Mutating a helical minibinder against a DUF2384 protein

The target was a DUF2384 domain-containing protein from Pseudomonadota: MTVSAGVYAYITEQRELLARLERFAGTSEYRFLLAAIEPMAVENPEPWLSEWLIHPAPGLGGLPIDAVALPGGVDRVQQHLLWMTTFVVS

The starting binder had 64 residues: SNMNILETVFAINRLEHLQEQLRAEGSPEAREMIPVVEEMIEELFELLAELKRENARRRGLAAQ

The predicted pose of the binder on its target:
């Protein structure tokens, strides 16, 4: 029984992303982002936000979970979410 | 289809990422698909703008 090196690397990467997501979900920063999208949600927005955080968002240059780890990153990600999800009158 | 704002944002991000993958692949088949994906993204941004306006209107009515 053999797991290929490519499959093992993929699984390891996914486990690390999920571990990072789990840690982030326990923070006030996560709740801050969650509050930004609640007005647009038809139902519980947490599954959507969880999926969004670990999938590429080209407007942020990569994964949002990586972006929030940068200095000022939580605010930058929140502004991006608001830009994408709210009507802006100027 | 009848997507909400969050679903539309996710769909746009998925297509934008697909477009990045197609550009990186560089094959003639991939290059032929890029304008198709771009048109789909444009349509989703138009839908998103409509959904945003509807949501803003509902919020404005609720604030009255």
């Amino acid at each position: 029984m053999t797991v290929s090196a490519g499959v093992y690397a993929y699984i390891t990467e996914q486990r690390e992303l999920l571990a990072r997501l789990e840690r982030f979900a326990g923070t006030s920063e996560y709740r801050f982002l969650l509050a930004a999208i609640e007005p647009m949600a038809v139902e519980n927005p947490e599954p959507w936000l969880s999926e969004w955080l670990i999938h590429p968002a080209p407007g942020l240059g990569g994964l949002p979970i990586d972006a929030v780890a940068l200095p000022g990153g939580v605010d930058r990600v929140q502004q991006h979410l608001l830009w994408m999800t709210t009507f802006v009158v100027s | 289809s009848n997507m909400n704002i969050l679903e539309t944002v996710f769909a746009i991000n998925r297509l934008e990422h697909l477009q990045e993958q197609l550009r990186a692949e560089g094959s003639p088949e991939a290059r032929e698909m890029i304008p198709v994906v771009e048109e789909m993204i444009e349509e989703l941004f138009e839908l998103l703008a409509e959904l945003k306006r509807e949501n803003a209107r509902r919020r404005g009515l609720a604030a009255q």

The binder's first helix ran from target Met40 past Trp48 and Trp52 to Pro56 and Pro58, while its second met the target stretch from Trp83 to Phe87. All structures and effects on binding described here were computed, not measured. Each variant was made from the best design so far, called the parent, and compared with it. Mutations were always in the binder.

1. Lysine went in place of Glu7, which grazed target Trp48, and glutamate in place of Asn13, which hydrogen-bonded to target Trp52 and touched Ala57. Predicted affinity rose, and both mutations were kept. Glu13 added a hydrogen bond to target His80, and binder Arg14 engaged target His55 and the Pro56 backbone. Lys7 remained marginal, so glutamate's longer reach seemed the likelier cause, though it was not isolated.

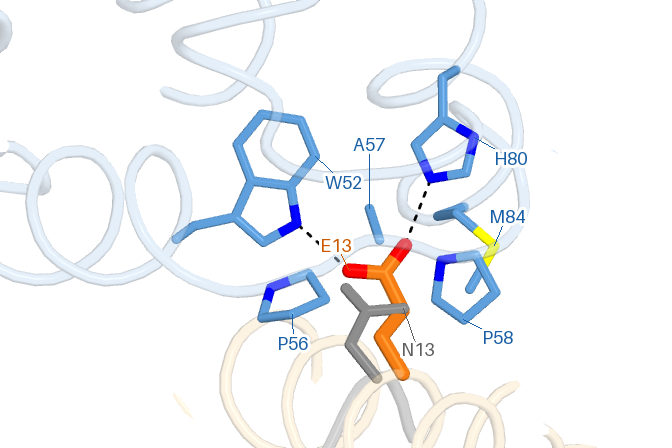
Glutamate (orange) in place of Asn13 (gray), with target residues including Trp52 and His80 in blue. The close-ups each come from a single predicted structure, whose polar contacts are dashed; the text follows the consensus of the predictions, so the two can differ.

2. Glutamine was put in place of Glu16, which rested on target Pro58, and phenylalanine in place of Leu48, which brushed target Met84. The modelled interaction got far weaker. No reliable pose emerged to show which mutation was responsible.

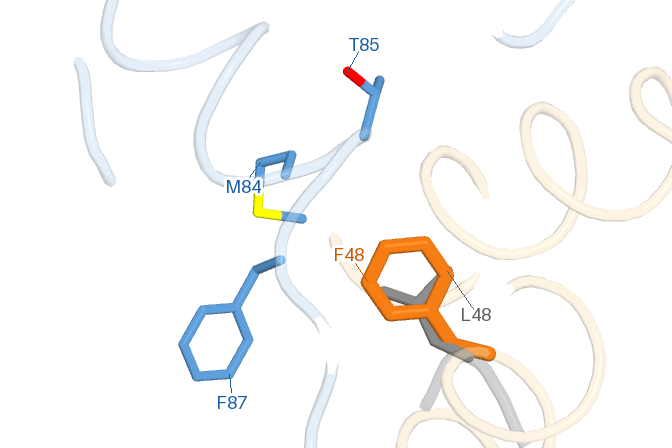
Phenylalanine in place of Leu48, near target Met84, Thr85 and Phe87.

3. This variant had leucine in place of Glu16, serine in place of His17 and tyrosine in place of Arg53. The originals touched target Pro58, Pro56 and, faintly, Val88, respectively. It came out behind in the prediction. Leu16 retained its contact and Tyr53 met target Phe87, but Ser17 scarcely reached the prolines, perhaps leaving them poorly covered.

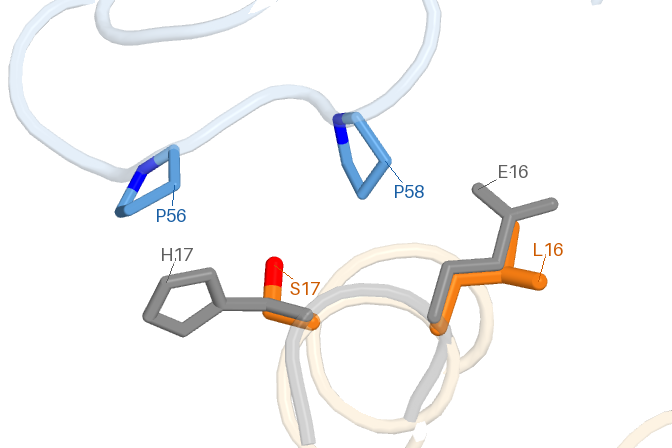
Serine in place of His17 and leucine in place of Glu16, beside target Pro56 and Pro58.

4. Tryptophan stood in place of Asn2, a loop residue without a steady partner, and valine in place of Arg53, which skimmed target Val88. Predicted affinity fell steeply. The binder could not be placed confidently, leaving the cause unknown.

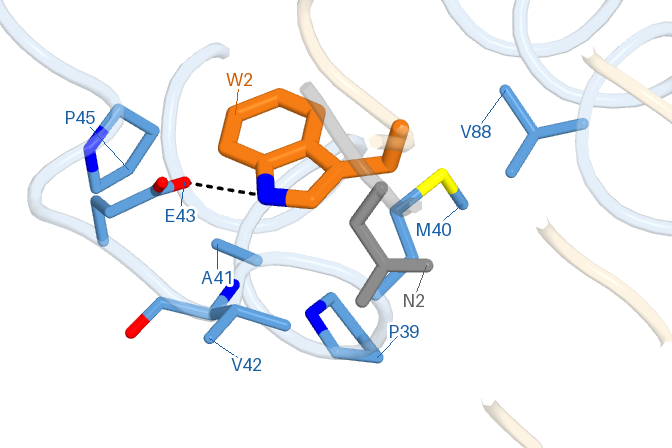
Tryptophan in place of Asn2, with target Met40, Ala41 and Val42.

5. Aspartate went in place of Glu13, the partner of target Trp52 and His80; tyrosine in place of His17, against target Pro56; and lysine in place of Ala24, outside the interface. The calculation strongly disfavored the variant. Tyr17 kept its contact and Lys24 made none, but Asp13 lost the bond to target His80, probably because it is a methylene shorter.

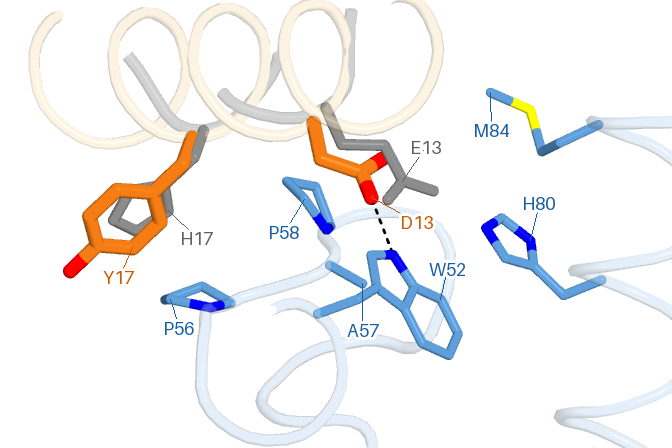
Aspartate in place of Glu13 and tyrosine in place of His17, near target Trp52, Pro56 and His80.

6. Arginine was tried in place of Gln19, a first-helix residue with no lasting target contact. Predicted affinity was essentially unchanged, and the parent stayed. Arg19 found no partner either, which presumably made the added charge unimportant.

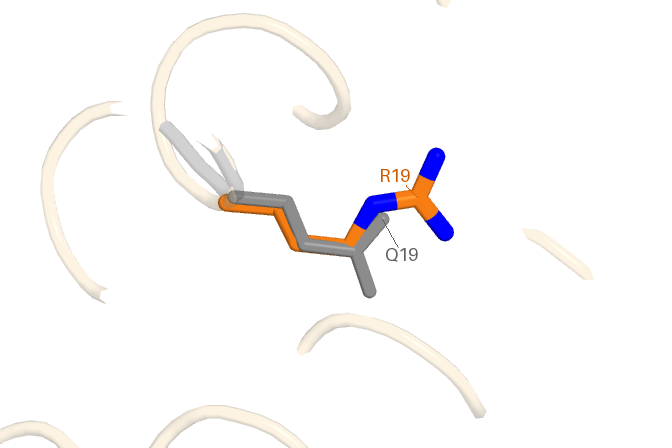
Arginine in place of Gln19, with no target residue close enough to draw.

7. The mutations were arginine in place of Glu20, on target Pro58; leucine in place of Arg53, grazing target Val88; and lysine in place of Arg59, hydrogen-bonded to the target Pro39 backbone. The variant was predicted to bind more weakly. Arg20 held its contact and Leu53 met target Phe87, but Lys59 lost the backbone bond. Arginine's longer side chain may have suited that carbonyl better.

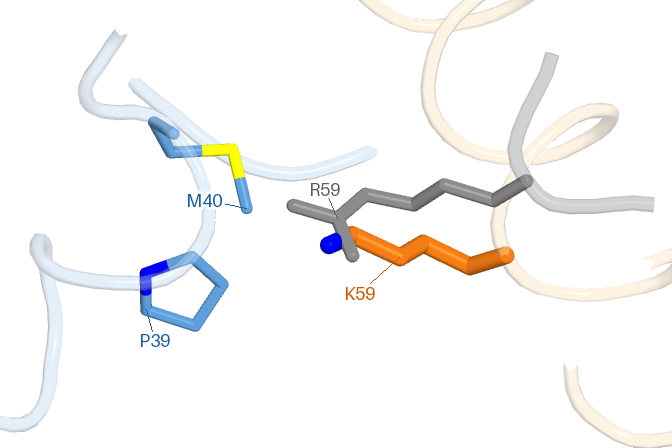
Lysine in place of Arg59, near target Pro39 and Met40.

8. Aspartate in place of Glu13, which bridged target Trp52 and His80, was paired with isoleucine in place of Phe45, which lay against target Met84. The pair came out far behind in the prediction. The pose was uncertain, although a shortened acid could have contributed, as in variant 5.

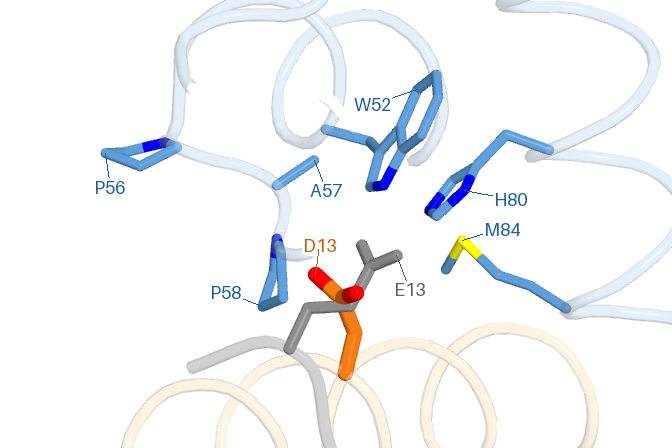
Aspartate in place of Glu13, with target Trp52, Ala57 and His80.

9. Isoleucine went in place of Ala62, which sat in the binder's tail without a steady contact. The modelled interaction got stronger, and this became the parent. Ile62 settled against target Phe87, as did binder Arg53 and Ala56, while binder Lys52 shifted a backbone hydrogen bond from target Phe87 to Thr86. The larger hydrophobic side chain probably helped bury the aromatic ring.

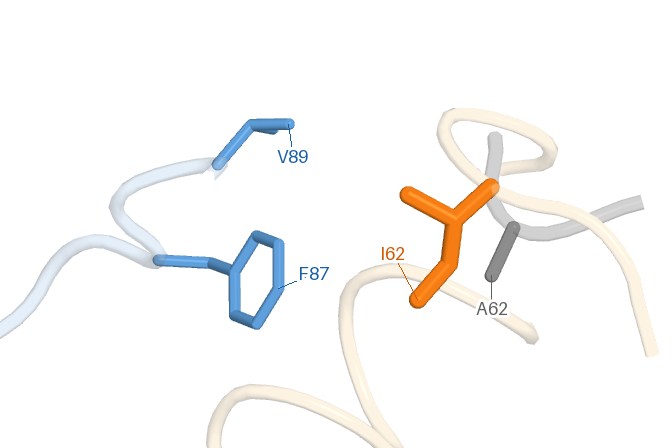
Isoleucine in place of Ala62, near target Phe87 and Val89.

10. Tryptophan stood in place of Asn4, which touched target Val42, and lysine in place of Arg14, which lay along target His55 and bonded to the Pro56 backbone. Predicted affinity fell. Trp4 made no stable contact, and Lys14 kept the packing but lost the hydrogen bond. Either loss could have mattered.

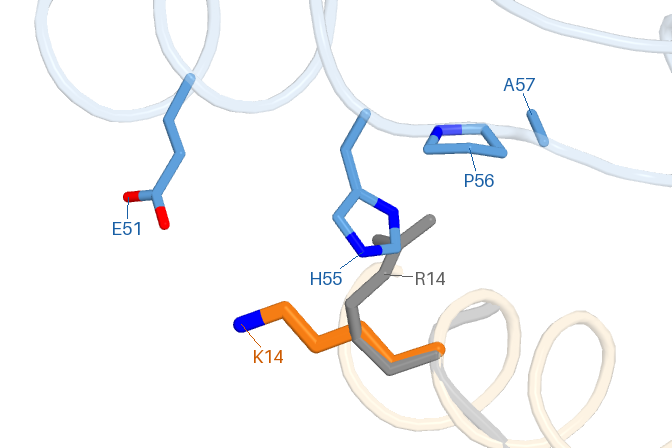
Lysine in place of Arg14, beside target His55 and Pro56.

11. The first helix received phenylalanine in place of Leu6 and arginine in place of both Val9 and Glu16. Leu6 had nestled among target Ile37, Ala41 and Trp48, Val9 against target Trp48 and Met84, and Glu16 on target Pro58. Predicted binding was far weaker. There was no dependable pose, but extra bulk and a charge in that hydrophobic patch were plausible liabilities.

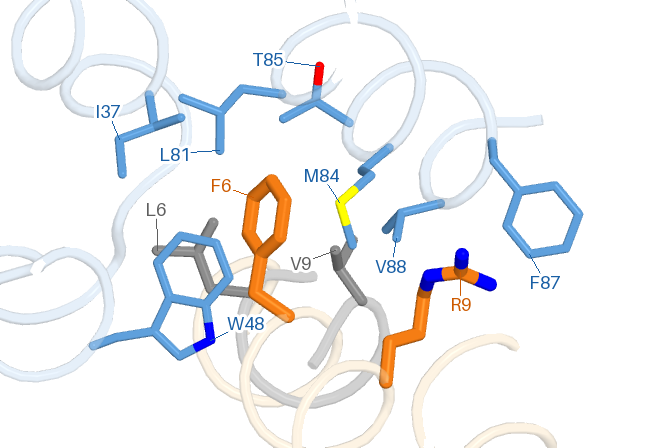
Phenylalanine in place of Leu6 and arginine in place of Val9, among target Ile37, Trp48 and Met84.

12. Leucine was put in place of Glu20, which leaned on target Pro58. The prediction came out about level, so the parent was retained. Leu20 made the same contact, suggesting that it did not depend on charge.

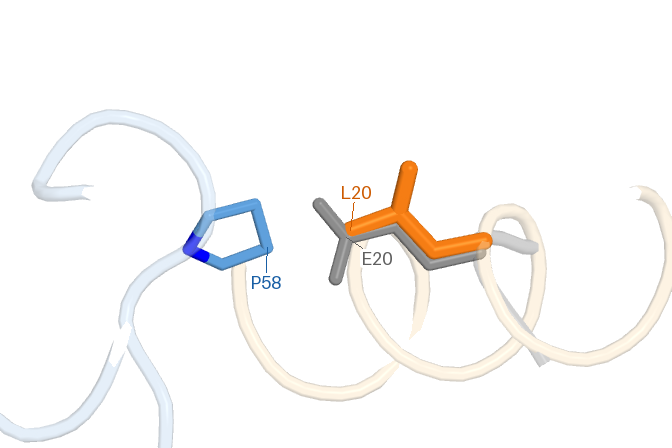
Leucine in place of Glu20, beside target Pro58.

13. Arginine went in place of Glu50, glutamine in place of Lys52 and proline in place of Ala63. Only Lys52 had engaged the target steadily, bonding to its backbone at Met84 and Thr86. The variant came out ahead in the prediction, and all three mutations were carried forward. Gln52 hydrogen-bonded to the target backbone at Met84, Thr85, Phe87 and Val88, and target Phe87 exchanged binder Arg53 and Ala56 for Phe45 and Leu48. Arg50 and Pro63 stayed off the interface. An amide both donates and accepts hydrogen bonds, which made glutamine the likely contributor, though it was never tested alone.

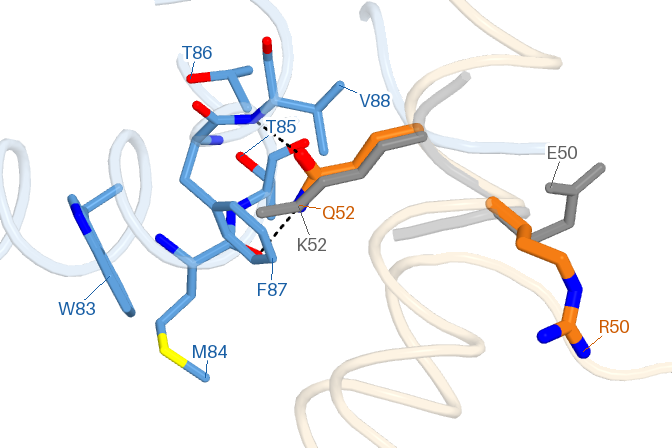
Glutamine in place of Lys52 and arginine in place of Glu50, with target Trp83 through Val88.

14. This variant had leucine in place of Glu13, bonded to target Trp52 and His80, and aspartate in place of Arg53, resting on target Val88. Predicted affinity fell sharply. No trustworthy pose resulted, but leucine cannot make glutamate's hydrogen bonds, which may have been part of the cost.

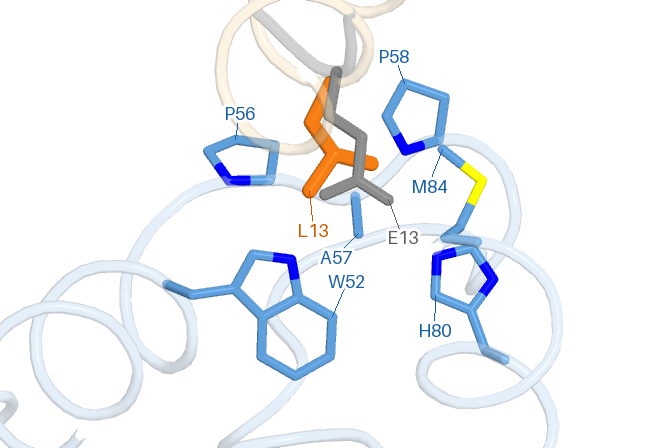
Leucine in place of Glu13, laid onto the parent's pose near target Trp52 and His80.

15. Methionine went in place of Glu16 and leucine in place of Glu20, both against target Pro58, with glycine in place of Ala49, against target Phe87. The modelled interaction got much weaker. The proline contacts survived, but Gly49 only brushed target Val88, and binder Gln52 lost its bond to target Phe87. Since Leu20 alone had been neutral, suspicion fell on Met16 or on glycine loosening the second helix.

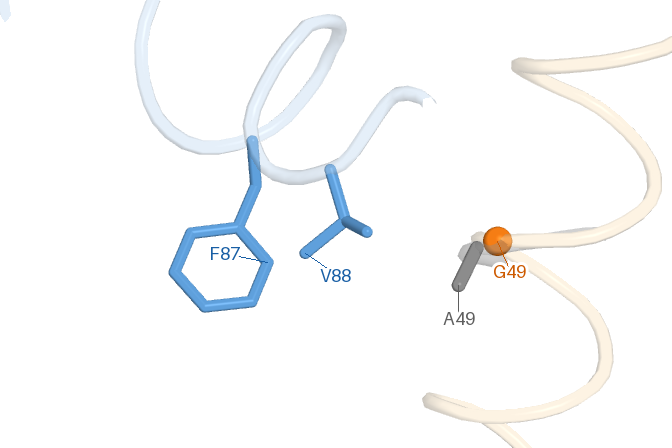
Glycine in place of Ala49, near target Phe87 and Val88.

16. Glutamine stood in place of Arg14, which engaged target His55 and Pro56; arginine in place of Phe45, which contacted target Trp83, Met84 and Phe87; and lysine in place of Gln52, which bonded to the nearby target backbone. The calculation disfavored the combination. Gln14 lost contact with target His55, Arg45 had no steady partner, and Lys52 resumed its earlier, sparser bonding. Any of these might have contributed.

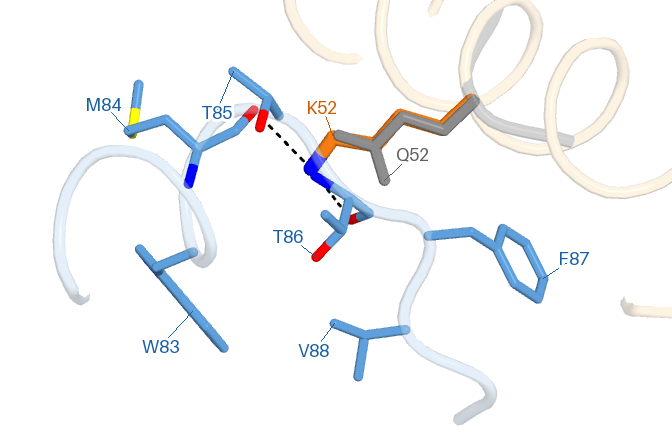
Lysine in place of Gln52, alongside target Trp83 through Val88.

17. Tyrosine was tried in place of Glu16, which sat against target Pro58. The variant was predicted to bind far more weakly. Tyr16 still touched the proline, while binder Phe45 lost target Trp83 and Met84. The ring may have disturbed how the helices were seated, but the contacts did not fully explain so large an effect.

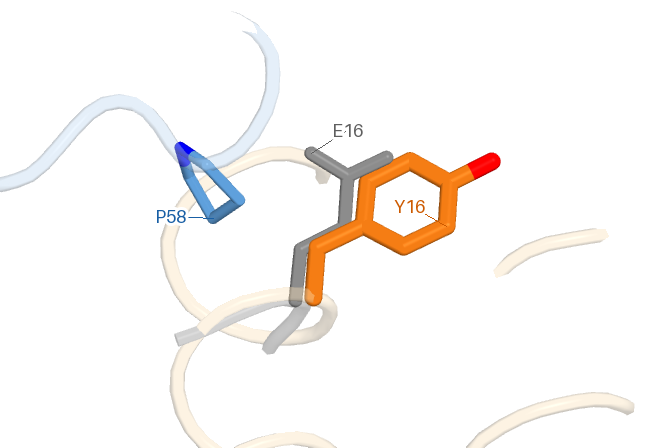
Tyrosine in place of Glu16, beside target Pro58.

18. Valine went in place of Ile5, which contacted target Met40 and Thr85, and arginine in place of Glu13, the partner of target Trp52 and His80. Predicted affinity dropped a long way. The binding geometry was unresolved, though replacing a hydrogen-bond acceptor with a bulky, positive donor probably suited those rings poorly.

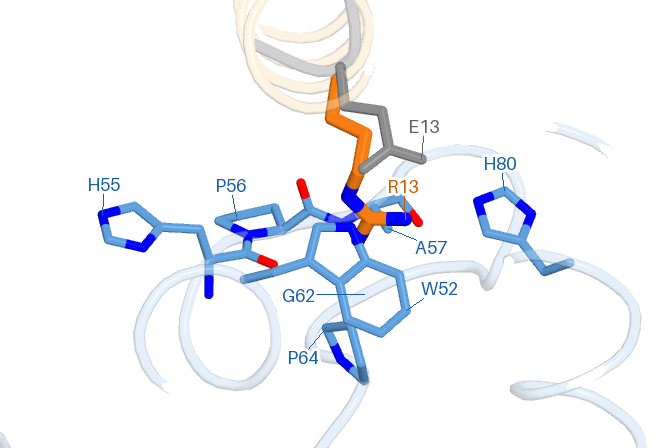
Arginine in place of Glu13, superposed on the parent's pose near target Trp52, His55 and His80.

19. The second helix received glutamate in place of Leu48, on target Phe87; tyrosine in place of Asn55, bonded to the target Pro39 backbone; and lysine in place of Arg59, lightly touching target Pro39 and Met40. The calculation heavily disfavored them. Without a credible pose, a charge beside the aromatic ring and a lost backbone bond remained only possible explanations.

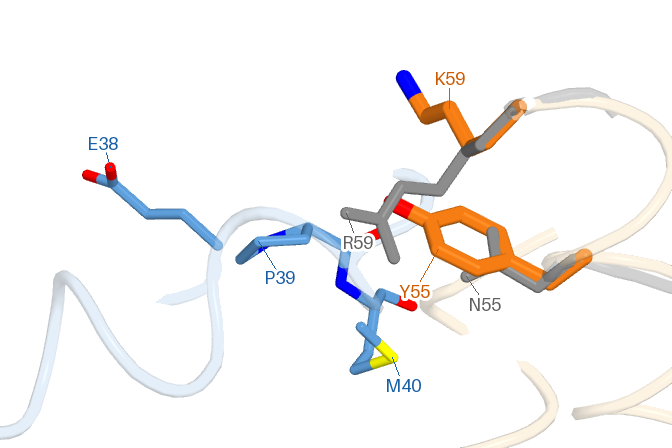
Tyrosine in place of Asn55 and lysine in place of Arg59, overlaid on the parent's pose near target Glu38, Pro39 and Met40.

Variant 13 was the best overall, with a confidently modelled interface and a predicted affinity far above that of the start. It carried Lys7, Glu13, Arg50, Gln52, Ile62 and Pro63: SNMNILKTVFAIERLEHLQEQLRAEGSPEAREMIPVVEEMIEELFELLARLQRENARRRGLIPQ

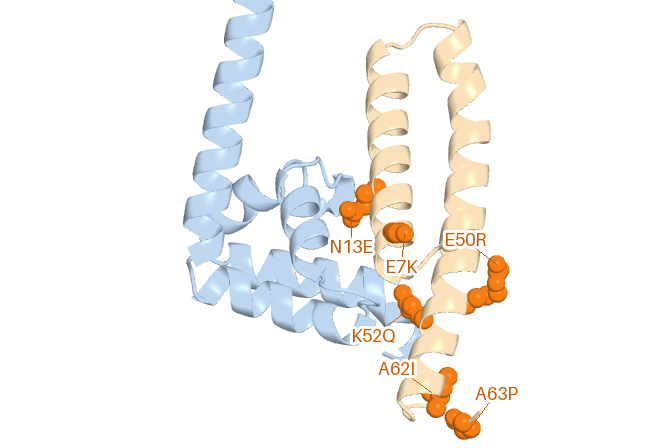
The final complex, with the target pale blue, the binder pale orange and side chains that differ from the start as orange spheres.

Along the first helix, the predictions favored aliphatic residues at binder positions 5, 6 and 9, covering target Ile37, Met40, Trp48 and Met84, with aromatic Phe10 against target Trp48 and Trp52. Further along they favored an acceptor at 13 long enough to reach both target Trp52 and His80, as glutamate was, and keeping binder Arg14, Glu16 and His17 around target Pro56 and Pro58.

On the second helix, the favored arrangement had glutamine at 52 bonding to the target backbone between Met84 and Val88, binder Phe45, Leu48 and Ala49 around target Phe87, and binder Asn55 bonding to target Pro39. Isoleucine at 62 helped when introduced, although it was not among the final contacts. Positions 19 and 20 tolerated the single mutations tried. The predictions argued against tyrosine at 16 and, less certainly because the mutations came in groups, against shortening or removing the acid at 13, putting charges at 9, 45 or 48, or placing glycine at 49.